The target is an EscE/YscE/SsaE family type III secretion system needle protein co-chaperone from Pseudoalteromonas.

Target sequence: MTVIDKITNQEQNTLLQNHLEQLKSGFNNDLNNGLAPQQYKETQAWIKAIDAAIKIIKSPKLQVLNP

Starting nanobody, numbered sequentially along the chain: QVQLVESGGGLVQAGGSLRLSCAASGFTISRSITWWYRQAPGKEREWVAAIISPRGAIWYADSVKGRFTISRDNAKNTVYLQMNSLKPEDTAVYYCNVLVVGSGGGTDNYWGQGTQVTVSA

Predicted starting complex, target first:
């Protein structure tokens, strides 16, 4: 892999992270606008999942769960 | 037990099309964040496309925009990657990655075994 290819891939990973951050911001706005209890719990779960997704994108390692 | 099985890879001439499938068992894919990534020999992995429920947000890498389409069929518990106008540089092993949501805080991350896509000139 060349230096140019590595820089381009990092730029694409940044764009993906930015997309996920924008989605998270939308979910946080929903929490602040008064959700029904079930919707509130669901929205919190998605925020946590988006945070986990960002960590995966920023890590070069594959994450494998126990079988 | 969660199991992901990719399929649909193969050898195709440039300009051709393939549809990859990522079939899940052990969880419902409608409550997940799903990506496709690819890796060619000697290269870093490249995130290609993502689909995020429940909002239905979709992301594509610039290298595949307009050529690839990610979709999900909840009834079949399967995510697809439709690849059109294939180029030799699309040659790679394609993997699906699924992040399961709502199971005790949502860090369960699963990868398939990969499916080879080879695009000849």
């Amino acid at each position: 892999m060349t230096v140019i290819d590595k820089i381009t891939n990092q730029e694409q990973n940044t764009l993906l992270q930015n997309h996920l951050e924008q989605l998270k911001s939308g979910f946080n706005n929903d929490l602040n606008n008064g959700l029904a209890p079930q919707q509130y719990k669901e929205t919190q779960a998605w925020i946590k999942a988006i945070d986990a997704a960002i960590k995966i994108i920023k890590s070069p390692k594959l994450q494998v769960l126990n079988p | 037990q969660v199991q992901l099985v990719e399929s649909g890879g193969g050898l195709v001439q440039a300009g051709g099309s393939l549809r990859l499938s990522c079939a899940a068992s052990g969880f419902t894919i409608s409550r997940s964040i799903t990506w496709w990534y690819r890796q060619a020999p000697g290269k870093e992995r490249e995130w290609v496309a993502a689909i995020i429920s429940p909002r239905g947000a979709i992301w594509y890498a610039d290298s595949v925009k307009g050529r690839f389409t990610i979709s999900r069929d909840n009834a079949k518990n399967t995510v697809y990657l439709q690849m059109n106008s294939l180029k030799p540089e699309d040659t790679a092993v394609y993997y699906c990655n699924v992040l399961v949501v709502g199971s005790g805080g949502g860090t369960d991350n699963y990868w398939g075994q990969g499916t080879q896509v080879t695009v000849s000139a």

All structures and outcomes here are computed predictions, and none has been tested by experiment.

## Candidate 1: I33T + I52Y

With I33T in CDR1 and I52Y in CDR2, the nanobody comes out far behind the starting design in the prediction. In that design, our initial template, I33 rests against target W46, A49, I50 and A53, while I52 touches target L20 and L23. Threonine brings a hydroxyl to a nonpolar surface, and tyrosine needs more room than isoleucine. Either could be costly, but the model finds no reliable binding arrangement to inspect.

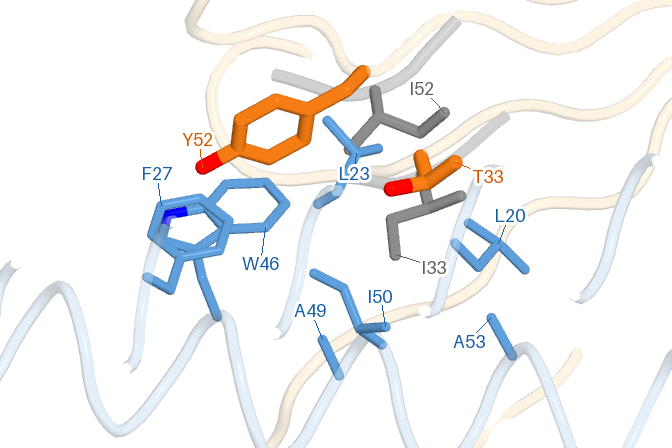
I33T + I52Y overlaid on the template's pose near target L20, L23, W46 and A49, with old side chains in gray, new ones in orange and target residues in blue. Each close-up shows one of several predicted models, with close polar atoms joined by dashes; the discussion ignores those that don't recur across predictions.

## Candidate 2: S32G + R55G + V101L

S32G + R55G + V101L also finishes far behind. In the template, S32 only grazes target W46, R55 lies against target F27 and forms a salt bridge with D30, and V101 in CDR3 covers target A45, W46 and A49. The candidate's placement is uncertain. Removing the arginine's contacts and loosening two loops with glycine are plausible causes.

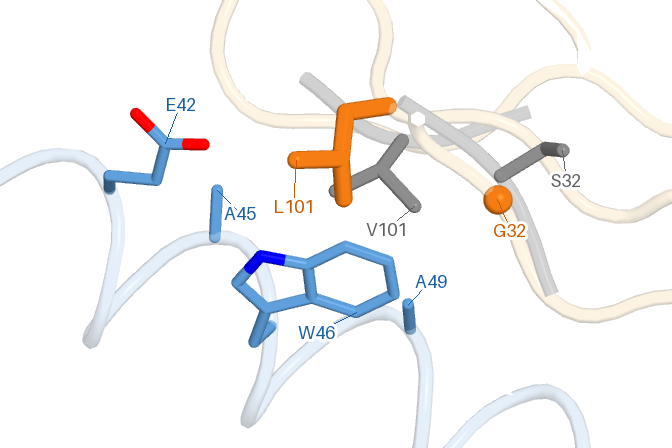
S32G and V101L beside target E42, A45, W46 and A49.

## Candidate 3: I33Y + P54S

The prediction puts I33Y + P54S far behind the template, again without a dependable pose. Both original residues touch target W46. Tyrosine may be too large for the space I33 fills, while serine gives up proline's rigidity and nonpolar ring. The two effects cannot be separated.

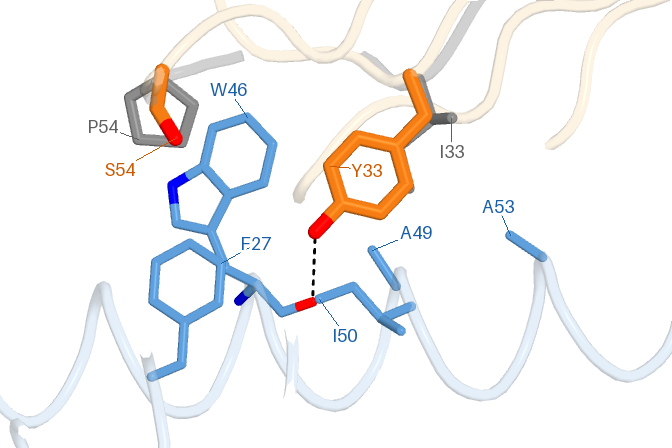
I33Y + P54S near target F27, W46, A49, I50 and A53.

## Candidate 4: L99V + D108S

The CDR3 pair L99V + D108S comes out behind. L99 reaches target A52, A53 and I56, whereas the shorter valine meets only target A49. Binder K43 and E44 also lose touch with target M1. Position 108 has no lasting contact before or after, so reduced reach at 99 is the likelier explanation.

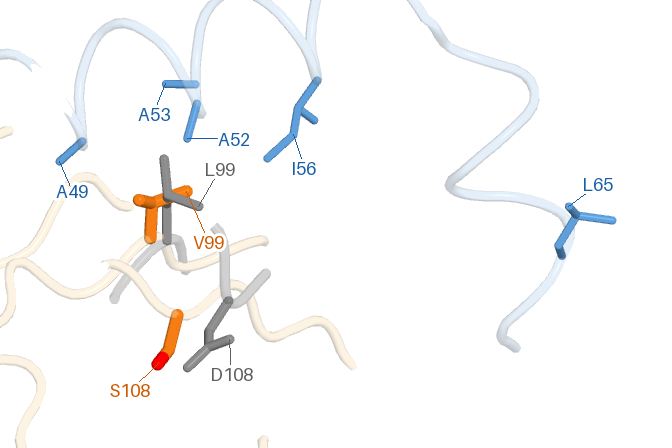
L99V + D108S with target A49, A52, A53 and I56.

## Candidate 5: P54R + D108S

P54R + D108S comes out ahead in the prediction and becomes the template. Where proline touches only target W46, arginine lies against both F27 and W46, forms a salt bridge with E42 and hydrogen-bonds to T43. Its long carbon chain suits the aromatic rings, and its charged tip suits their polar neighbours. S108 still makes no lasting contact, which suggests that R54 supplies the gain, although it is not tested alone.

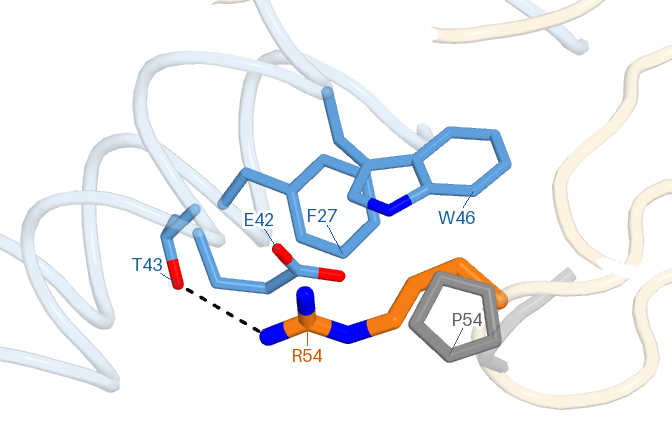
P54R among target F27, E42, T43 and W46.

## Candidate 6: W35L + T107Q

Adding W35L + T107Q moves the design ahead again, and both replacements are kept. W35 in CDR1 spans target A53, I56 and I57, but leucine retains only I57. In CDR3, position 107 shifts from target A49 to A52. Elsewhere, binder E44 gains a hydrogen bond to target N9, and binder V101 meets target A45. A smaller residue at 35 may let the surfaces settle differently, though the contacts give no clear explanation.

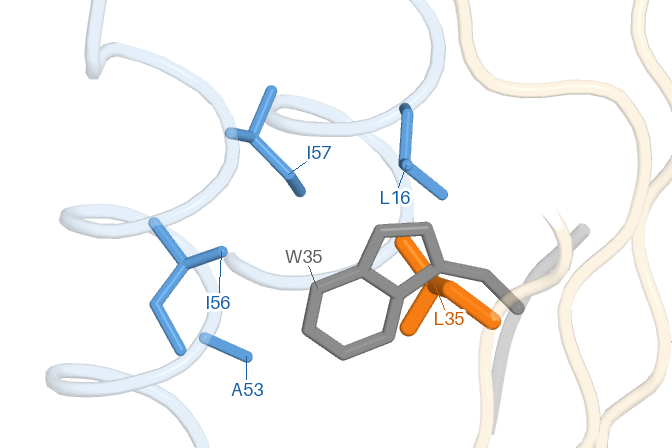
W35L facing target L16, A53, I56 and I57.

## Candidate 7: S32R + I52D

S32R + I52D falls far behind the new template, and the model cannot place it with confidence. Binder I52 sits against target L23 and W46, so aspartate there would probably bury a charge without a partner. The bulky arginine at 32, where serine just brushes target W46, may add to the difficulty.

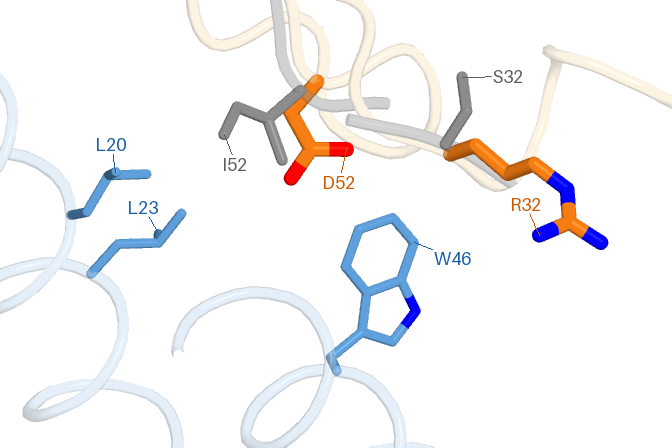
S32R + I52D overlaid on the template's pose beside target L20, L23 and W46.

## Candidate 8: I52V + R54W

For I52V + R54W, the predicted result is behind the template. Valine at 52 keeps only a faint contact with target L23. Tryptophan at 54 still meets target F27 and W46 but loses the hydrogen bond to T43, and binder R55 slips off target F27. Aromatic packing alone may be a poor substitute for arginine's mix of packing and polar contact.

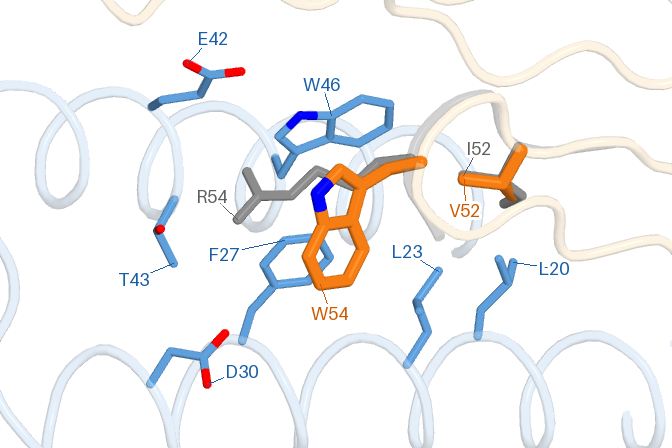
I52V + R54W near target L23, F27, T43 and W46.

## Candidate 9: I52V + W59N + N109W

I52V + W59N + N109W comes out behind as well. This time V52 keeps both target L23 and W46, and W109 in CDR3 firms up a marginal contact with target I56. The conspicuous loss is in CDR2, where W59 covers target L16, H19, L20 and L23. Asparagine touches and hydrogen-bonds to H19 but leaves the leucines, probably a poor trade for a broad nonpolar contact.

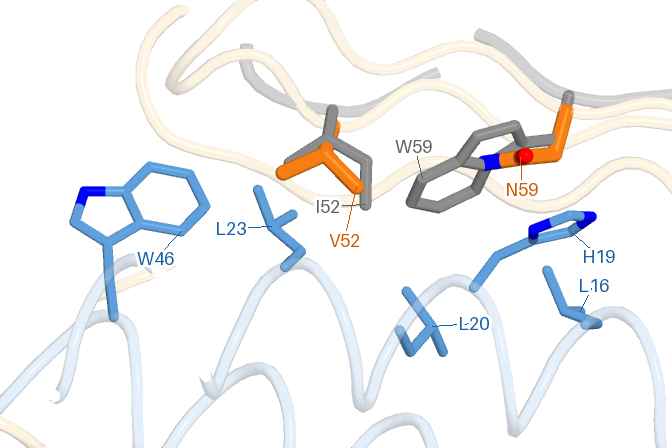
I52V and W59N against target L16, H19, L20, L23 and W46.

## Candidate 10: I52V + G56N + V101L

The prediction places I52V + G56N + V101L ahead, making it the template. V52 preserves the contacts with target L23 and W46, and position 56 has no stable target contact as either residue. L101 holds target A45 and W46 and extends to A49, while binder N109 settles against target I56. Better coverage of that helix is a reasonable explanation. However, I52V and V101L both appear in earlier candidates that trail, so neither guarantees a gain.

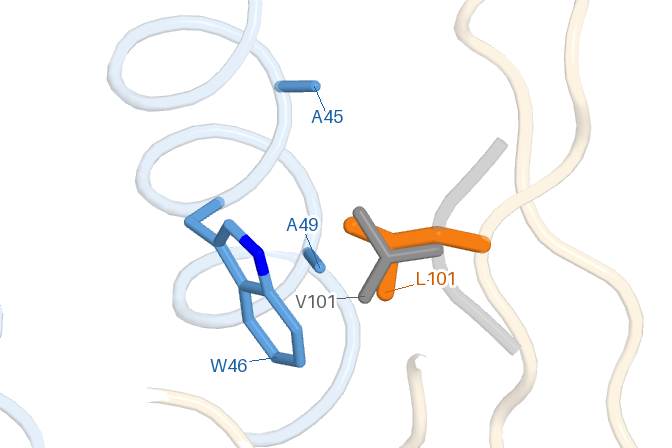
V101L against target A45, W46 and A49.

## Candidate 11: L35W + R54P

L35W + R54P restores two starting residues and lands behind the template. Tryptophan adds target A53 and I56 to leucine's contacts with L16 and I57. Proline keeps target F27 and W46 but cannot hydrogen-bond to T43. Framework residues E44, R45 and W47 lose hydrogen bonds around target N9 and Q12, although others form. As in candidate 6, wider contact at position 35 does not mean a better design.

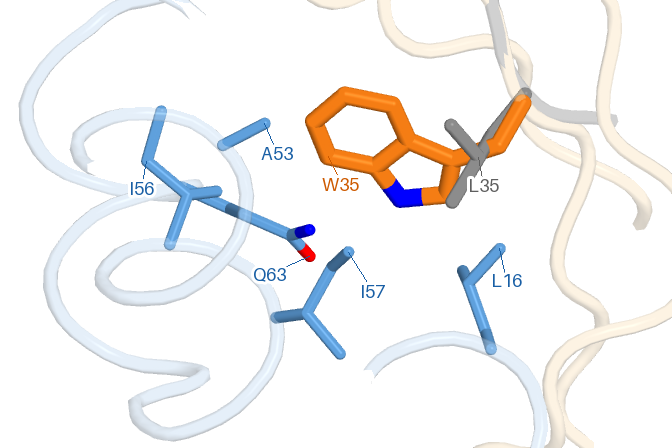
L35W beside target L16, A53, I56 and I57.

## Candidate 12: A50G + L101Y

A50G + L101Y ends up far behind in the prediction. Glycine at binder position 50 gives up only a glancing contact with target L16. Tyrosine at 101 keeps target A45 and reaches K48, but leaves W46 and A49. Binder I33 and L35 also lose target A53 and I57, respectively. The ring may fit poorly where leucine sits, though the glycine could also unsettle CDR2.

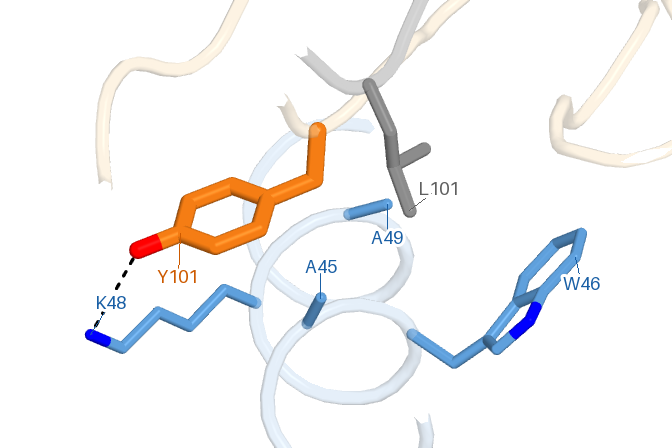
L101Y with target A45, W46, K48 and A49.

## Candidate 13: I33N + L99I

With I33N + L99I, the design drops far behind and has no trustworthy pose. In the template, these two residues share target A49 and A53. Asparagine puts a polar amide on that nonpolar surface, and isoleucine branches closer to the backbone than leucine. Every candidate that replaces I33 trails badly, which suggests a demanding position, although each carries a second replacement.

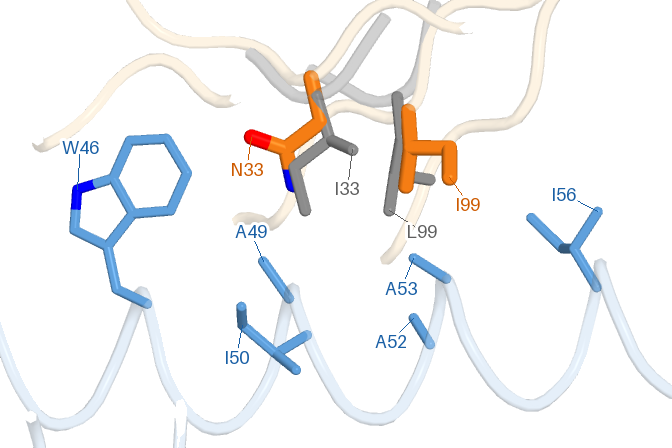
I33N + L99I overlaid on the template's pose along target W46, A49, I50, A52 and A53.

## Candidate 14: R31N + R55F

R31N + R55F likewise comes out far behind. The salt bridges from binder R31 to target E42 and from binder R55 to target D30 both disappear. N31 merely skims target W46, while F55 lies against F27 and W46. Binder R54 also loses target F27 and T43. The charge pairs probably help position these loops in a way that extra aromatic contact does not.

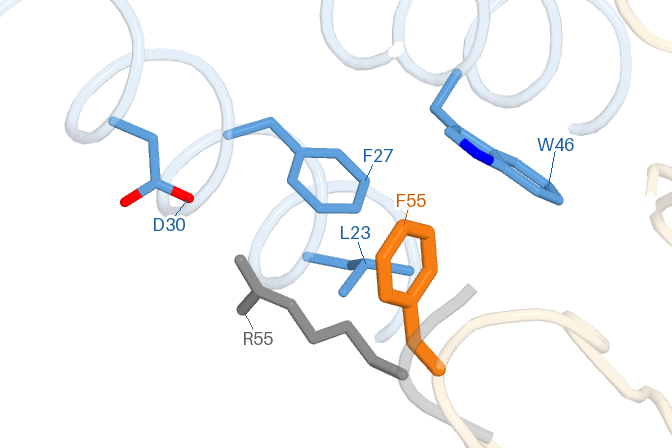
R55F near target L23, F27, D30 and W46.

## Candidate 15: R54P + L101V + Q107N

The template stays ahead of R54P + L101V + Q107N in the prediction. Proline keeps target W46 but loses F27 and T43, and valine withdraws from target A49. Position 107 touches target A49 as either glutamine or asparagine. The shorter side chains at 54 and 101 plausibly explain the setback, consistent with candidates 5 and 10.

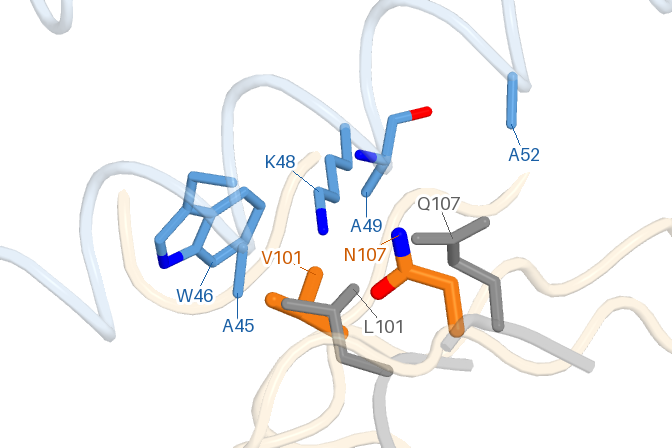
L101V and Q107N beside target A45, W46, K48, A49 and A52.

## Candidate 16: L35H + G105K

L35H + G105K comes out behind. Leucine packs against target L16 and I57, whereas the more polar histidine only brushes them, along with L20 and A53. In CDR3, G105 grazes target K48, and lysine finds no steady partner. Looser nonpolar packing at 35 is a likely cost, and adding a positive charge near target K48 may be another.

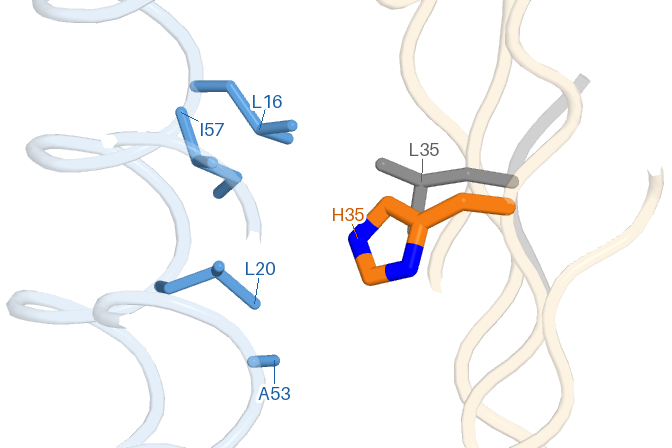
L35H facing target L16, L20, A53 and I57.

## The resulting design and the target's preferences

Candidate 10 is the best overall. It comes out far ahead of the starting nanobody in the prediction, with a confidently modelled interface, and carries W35L + I52V + P54R + G56N + V101L + T107Q + D108S.

Final sequence: QVQLVESGGGLVQAGGSLRLSCAASGFTISRSITLWYRQAPGKEREWVAAIVSRRNAIWYADSVKGRFTISRDNAKNTVYLQMNSLKPEDTAVYYCNVLVLGSGGGQSNYWGQGTQVTVSA

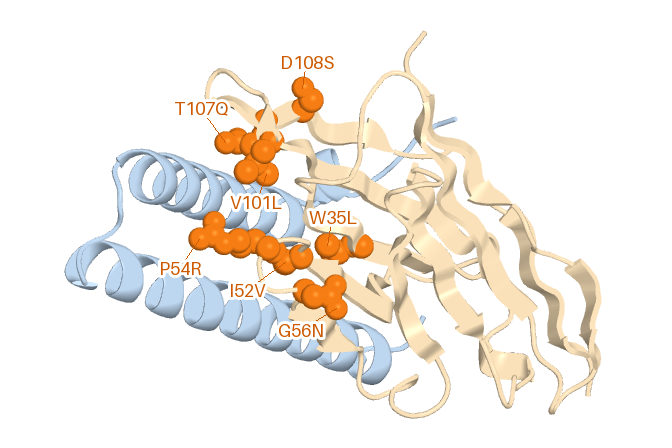
The whole final complex, with the target in pale blue, the binder in pale orange and side chains that differ from the start as orange spheres.

The predictions favor medium-sized aliphatic side chains against the target helix running from A45 to I57: isoleucine at binder position 33 and leucine at 35, 99 and 101. Against the target's other helical face, they favor valine or isoleucine at binder position 52, touching L23, and a broad tryptophan at 59, covering H19, L20 and L23.

Around this nonpolar centre, the predictions favor arginines. Binder R31 pairs with target E42 and binder R55 with target D30, while binder R54 lies across target F27 and W46 and hydrogen-bonds to T43. Framework residues E44, R45, W47 and D62 add hydrogen bonds around target N9 and Q12, but no candidate tests them.

Because the replacements come in groups, the cautions for individual positions are inferences. The predictions argue against polar or charged residues in the nonpolar centre, large aromatic rings at binder positions 33, 52 and 101, shortening L99 or W59, and giving up the arginines for packing alone.